Designing a nanobody against a Mailhella response regulator

A methionine set in a loop marks this site on a response regulator from Mailhella. Nonpolar helix residues and neighbouring loops fill out the surface offered to a nanobody. All structures here, and all verdicts on whether a swap helps, harms or leaves binding alone, are computed rather than measured.

Target sequence: MEALVITPRPDFWDALRPAFAAHEASLRCVPTLEEGYALLRTSRFDLALLDLDVDTDALRKAAIGVLSINAMVNMASVCGMGEEKFHSAMEGLGLIMDLPRTPDEADIGRLLEALRVIMG

Starting nanobody: QVQLVESGGGLVQAGGSLRLSCAVSGRYSSLSAMGWFRQAPGKEREFVAGIFLSVDITYVADSAKGRFTISRDNAKNSVYLQMDSLKPEDTALYYCAAAEKPVSSLFGQPRGYDYWGQGTQVTVSS

In silico complex, binder last:
Amino acid sequence: MEALVITPRPDFWDALRPAFAAHEASLRCVPTLEEGYALLRTSRFDLALLDLDVDTDALRKAAIGVLSINAMVNMASVCGMGEEKFHSAMEGLGLIMDLPRTPDEADIGRLLEALRVIMG
Amino acid sequence: QVQLVESGGGLVQAGGSLRLSCAVSGRYSSLSAMGWFRQAPGKEREFVAGIFLSVDITYVADSAKGRFTISRDNAKNSVYLQMDSLKPEDTALYYCAAAEKPVSSLFGQPRGYDYWGQGTQVTVSS
Repeated sequence: MEALVITPRPDFWDALRPAFAAHEASLRCVPTLEEGYALLRTSRFDLALLDLDVDTDALRKAAIGVLSINAMVNMASVCGMGEEKFHSAMEGLGLIMDLPRTPDEADIGRLLEALRVIMG
Repeated sequence: QVQLVESGGGLVQAGGSLRLSCAVSGRYSSLSAMGWFRQAPGKEREFVAGIFLSVDITYVADSAKGRFTISRDNAKNSVYLQMDSLKPEDTALYYCAAAEKPVSSLFGQPRGYDYWGQGTQVTVSS
């Protein structure tokens, strides 16, 4: 299981690599949407994590960009926008969940267990 | 709560065209994705094309890419599959399917869909 993480804070995600490894998952970080889209066109990922420091309109556009490249990749956001706002802004795009802005090991475990059930 | 009815199947010569329709009755607004699947005798049901309804993003299976187009008409609560340049290997029972909360990796798999039509037969003669 391999995750693409689009993030301006790769050191934060590097610290979470043991949590990913505990679920037999690895991650690859890229700093921009453009680099993320380029990798999605040329490589297979099971998950795209959108850790973007942007408003909900820009986050929605980023998710639409991922869907336009590969409708089969799973997506999650890292925004902590709250359940009501997440559903109103992002529902219908196939995102599996929204993580807190500073996710911990339990949040990663919850995400990857949900993904494992989906991928079955 | 949601029922799907396919139409537009039939017999056509190779190289010909058909347009399949899927009419949705019930809570169309609760659906986020729809897809077309097909099943030839003795084979597993396979994905043909799908659409994310909220954003009009479409995906067509490699076997049908360039020949088939999926579209929708929200005024008629319907989804269409335009099938051009038909081949004998396209012969199958075609199913419409719908999901309320799609998951991207299941978009191309039957288990990703909550509702199914009864299917419409497409037969392509050589």

Numbering runs sequentially along each chain, with no antibody scheme. The starting design is the current lead until a variant outranks it.

What does I57W/Y59W/L106Y do to the binder? Predicted affinity decreases. In CDR2, I57 originally lies against target I64 and L67, and Y59 against M72, while L106 in CDR3 meets target I118. The variant cannot be placed reliably. Its larger rings may crowd the interface, but no single swap can be blamed.

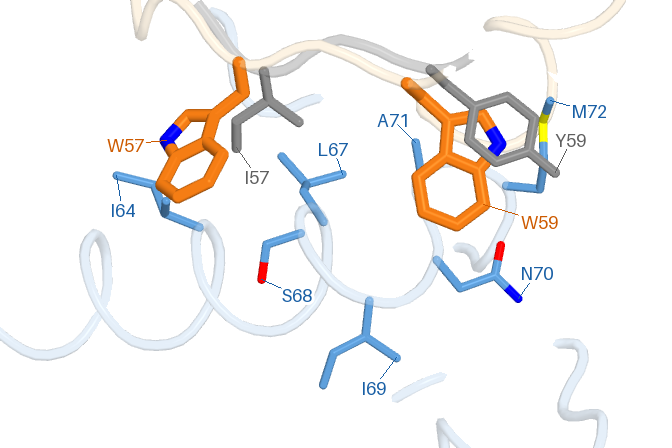
I57W and Y59W near target I64, L67 and M72, with old side chains gray, new ones orange and target residues blue. These views use one predicted model apiece and draw its polar contacts as dashes; the text goes by what most predictions agree on, which may be fewer bonds.

How does L106F fare? It ranks about the same and is not kept. Leucine and phenylalanine both lean on target I118, suggesting that the ring adds little to an existing nonpolar contact.

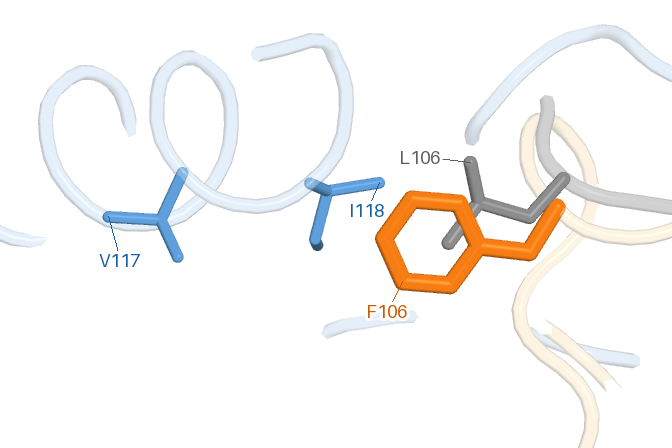
L106F beside target V117 and I118.

What follows from S54I in CDR2? Predicted affinity holds steady, so serine stays. Serine only grazes target R60, G92 and L93, and isoleucine is similarly loose beside R60, E91 and G92. The added hydrocarbon apparently finds little to cover.

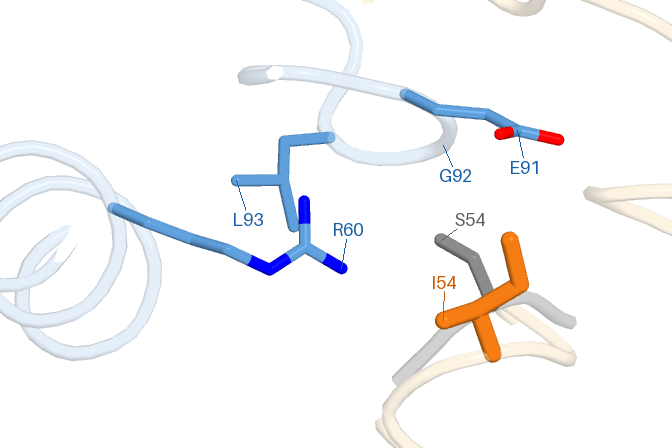
S54I near target R60, E91, G92 and L93.

What about S104F in CDR3? It is predicted to diminish binding. Serine touches target M72 and hydrogen-bonds to the backbone of V73. Phenylalanine's side chain cannot donate that bond, and its rigid ring may fit poorly, though no trustworthy complex is available to check.

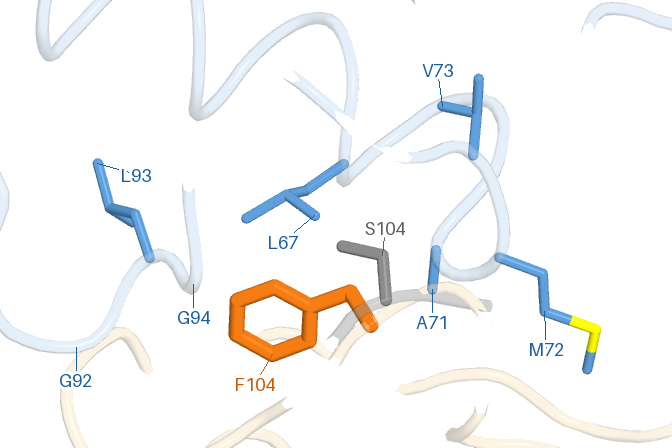
S104F among target L67, M72, V73 and G94.

Where does Y59F/S104L/F107D rank? Lower than the current lead. All three original residues touch target M72, and F107 also reaches A71. The variant's placement is uncertain. Losing hydroxyls or bringing a charge near nonpolar residues could be costly, but these effects cannot be separated.

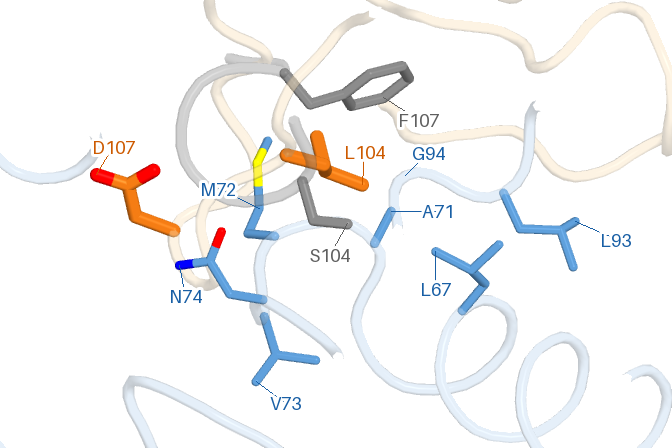
S104L and F107D, laid onto the earlier design's pose, near target A71, M72 and V73.

How does S32D/S54R/I57L compare? It is level by the score and is set aside. R54 forms a salt bridge with target E91, but D32 in CDR1 brings a like charge near that glutamate; both sit more firmly on target G92 than the serines. Position 57 trades target I64 for S68 while keeping L67, and framework F47 leaves target M72. Gains and losses may cancel.

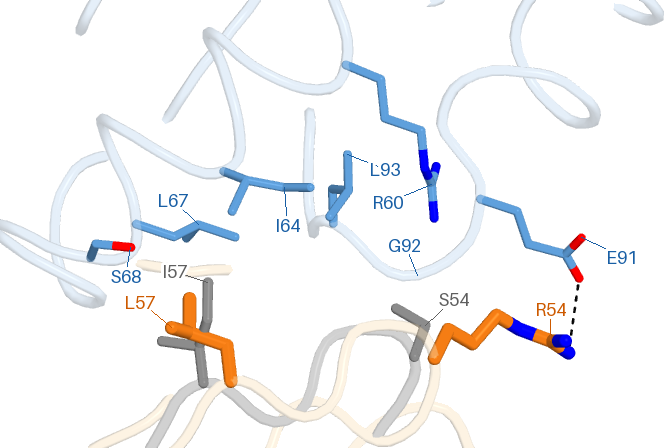
I57L and S54R near target L67, S68, E91 and G92.

What comes of S54K/P102L/G108L? Predicted affinity increases, and this becomes the current lead. K54 rests on target E91 and G92, pairing its charge with the glutamate. In CDR3, L108 covers target M72, which glycine merely brushes, while L102, like proline, hardly reaches target G94. Binder F47, Y59 and F107 all lose contact with M72. The salt bridge and new packing are both plausible contributors.

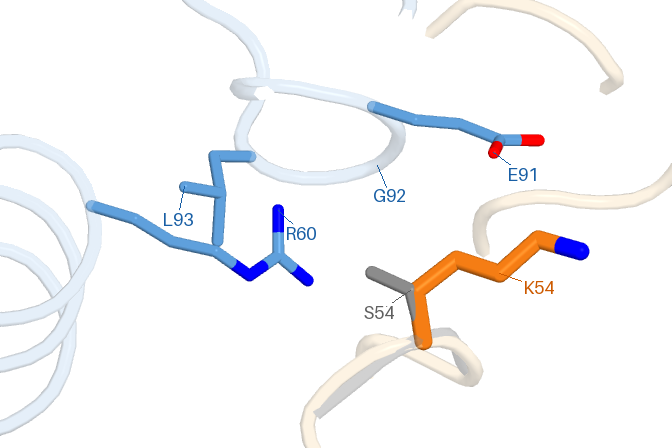
S54K near target R60, E91 and G92.

Does V103I in CDR3 change the ranking? Not appreciably, and valine remains. Both branched side chains meet target I118. Binder S104 gains a hydrogen bond to the backbone of target A71, without evident benefit.

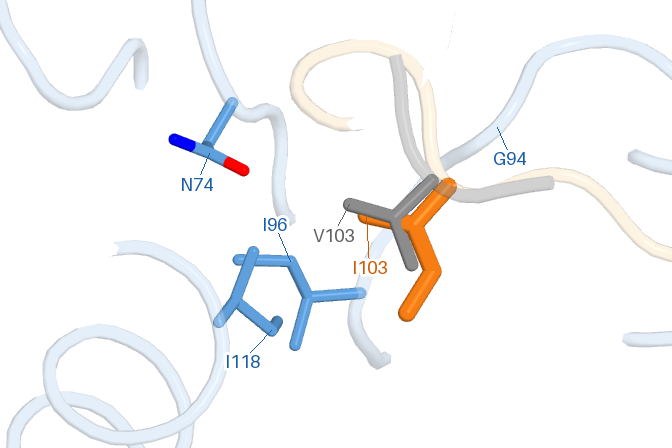
V103I near target N74, I96 and I118.

What is the effect of L108T? Modelled affinity is essentially unchanged, and leucine stays. Threonine still contacts target M72, so a smaller, partly polar side chain seems able to match leucine here.

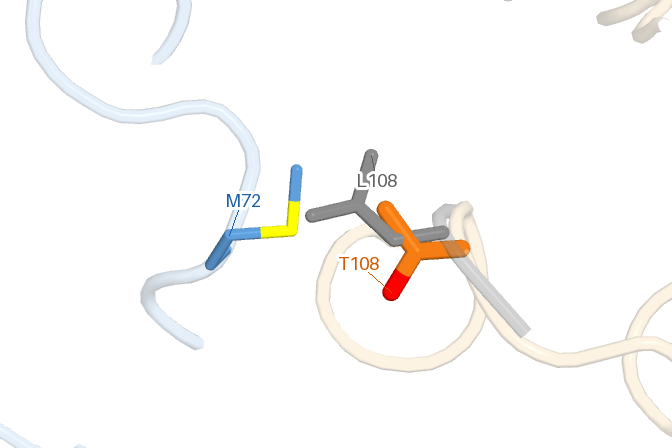
L108T beside target M72.

How does V103R/S104T/L108N perform? It roughly ties with the current lead and is dropped. R103 keeps target I118 and adds I96, perhaps using its long hydrocarbon stem. T104 preserves a hydroxyl and the bond to target V73 while reaching L67. N108 takes over leucine's contact with target M72.

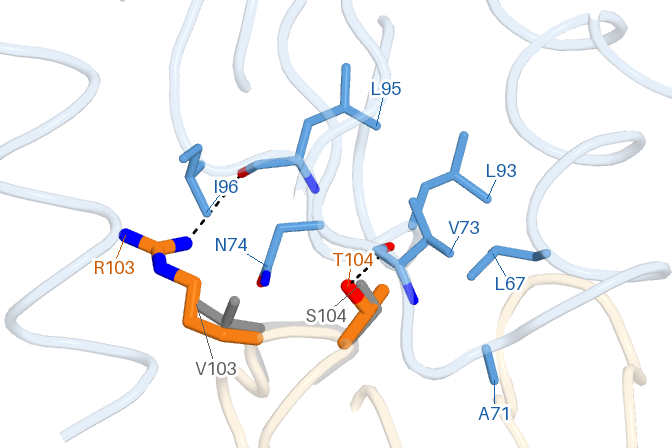
S104T and V103R near target L67, V73 and I96.

What happens with S104Q? Predicted binding is about the same, so serine is retained. Glutamine bonds to the backbone of target L93 instead of V73 and lies against L67, A71, V73, N74 and G94. The backbone of binder S105 gains a bond to target N74. A longer residue therefore fits, perhaps because it is flexible and polar.

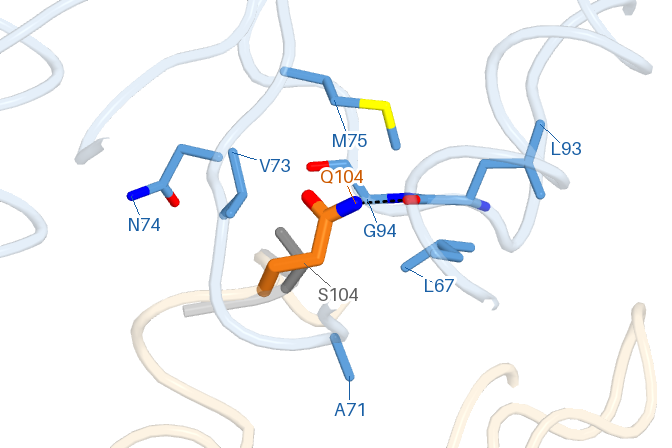
S104Q among target L67, V73, N74 and L93.

Where does I57F land? Roughly alongside the current lead, which stands. The ring keeps isoleucine's contact with target L67 and adds S68, but binder F52 loses target A71, possibly an even trade.

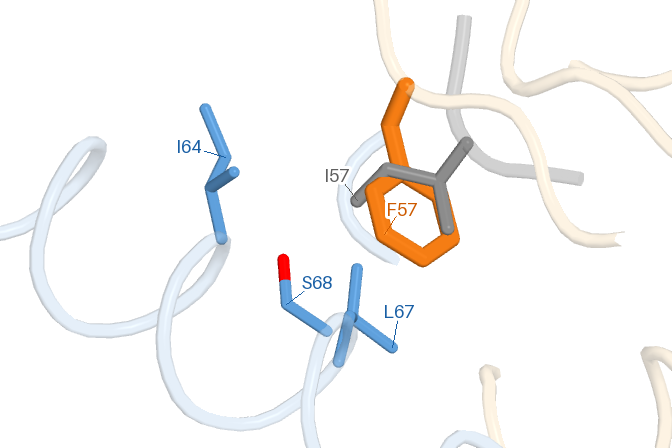
I57F beside target I64, L67 and S68.

What does L108F do? It is predicted to boost binding greatly and is carried forward. Leucine meets only target M72, whereas phenylalanine spans A71 and M72. Binder S104 now touches target A71 and bonds to its backbone, and V103 reaches target I96. Aromatic rings pair well with methionine sulfur, and this one may help seat CDR3.

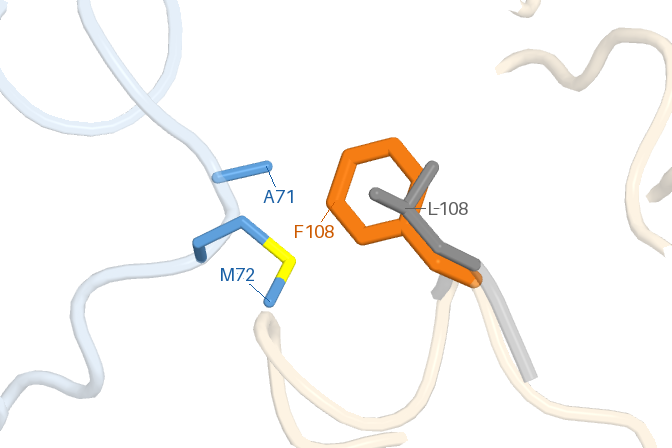
L108F beside target A71 and M72.

How does F108S fare? It is far inferior by the score, so phenylalanine stays. Serine keeps target M72 but loses A71. Binder S104 also stops resting on A71, Y59 loses its bond to the backbone of target N70, and S105 loses its backbone bond to target N74. The ring appears to support its neighbours' contacts.

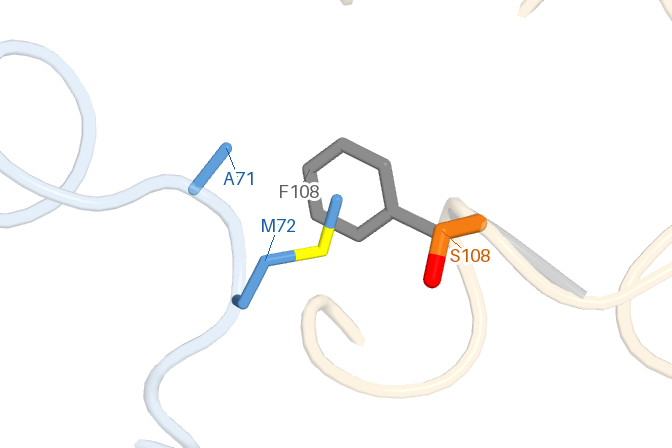
F108S beside target A71 and M72.

What about F107L, next door in CDR3? It ranks higher and becomes the current lead. At this stage neither residue touches the target consistently, and binder V103 merely shifts from target I96 to N74. The contacts do not explain the gain.

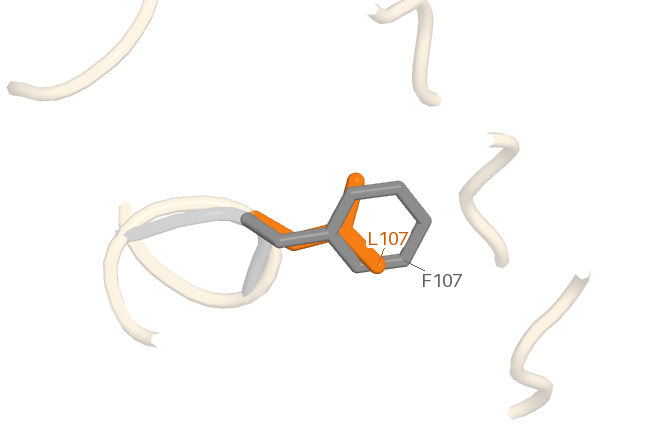
F107L, with no target residue close enough to be drawn.

What results from F52S/S104A/R111F? Predicted affinity decreases sharply, and the variant is discarded. In the current lead, F52 in CDR2 covers target L67 and A71; S104 bonds to target A71, V73, N74 and G94; and R111 in CDR3 bonds to the backbone of target I118. The variant has no credible docked position. Losing the ring or either polar side chain could be responsible.

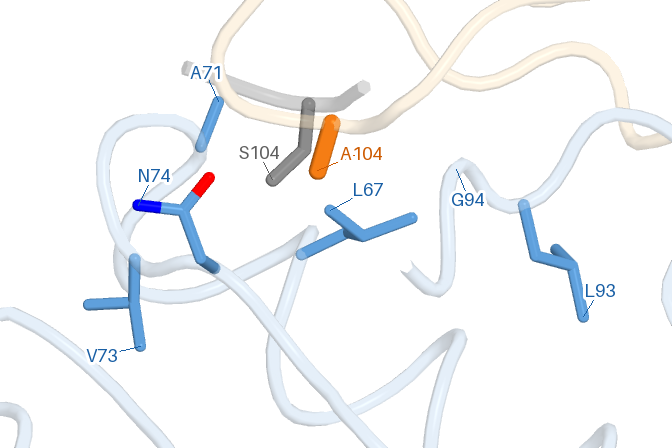
S104A among target A71, V73, N74 and G94.

The best design carries S54K/P102L/F107L/G108F, ranks far above the start and has a confidently predicted interface.

Final sequence: QVQLVESGGGLVQAGGSLRLSCAVSGRYSSLSAMGWFRQAPGKEREFVAGIFLKVDITYVADSAKGRFTISRDNAKNSVYLQMDSLKPEDTALYYCAAAEKLVSSLLFQPRGYDYWGQGTQVTVSS

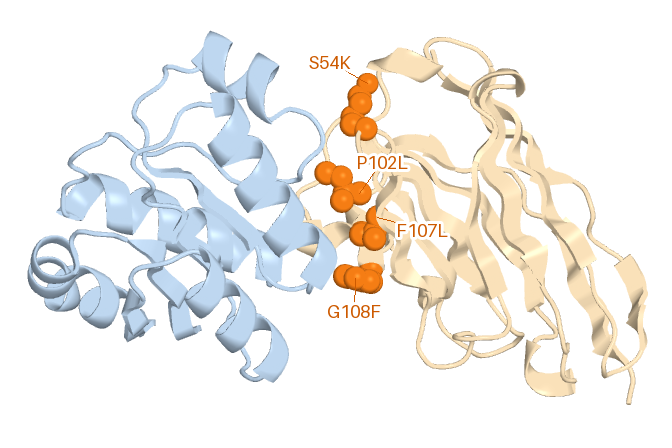
The whole final complex, target pale blue and binder pale orange, with side chains that differ from the start as orange spheres.

The predictions favor an aromatic ring at binder position 108, over target A71 and M72, with hydrogen bonds from binder Y59, S104 and S105 along the same stretch. They favor nonpolar cover from binder F52, V55 and I57 around target I64 and L67, and from V103 and L106 on target I118, whose backbone also accepts a bond from binder R111. Leucine is preferred to phenylalanine at 107, for unclear reasons. Lysine at 54 suits the region around target E91, although its salt bridge is absent from the final model and its own contribution is unproven. The predictions argue against phenylalanine at 104 and serine at 108, and, less specifically, against combinations that enlarge 57, 59 and 106 together or remove the hydroxyl at 104 along with other contacts.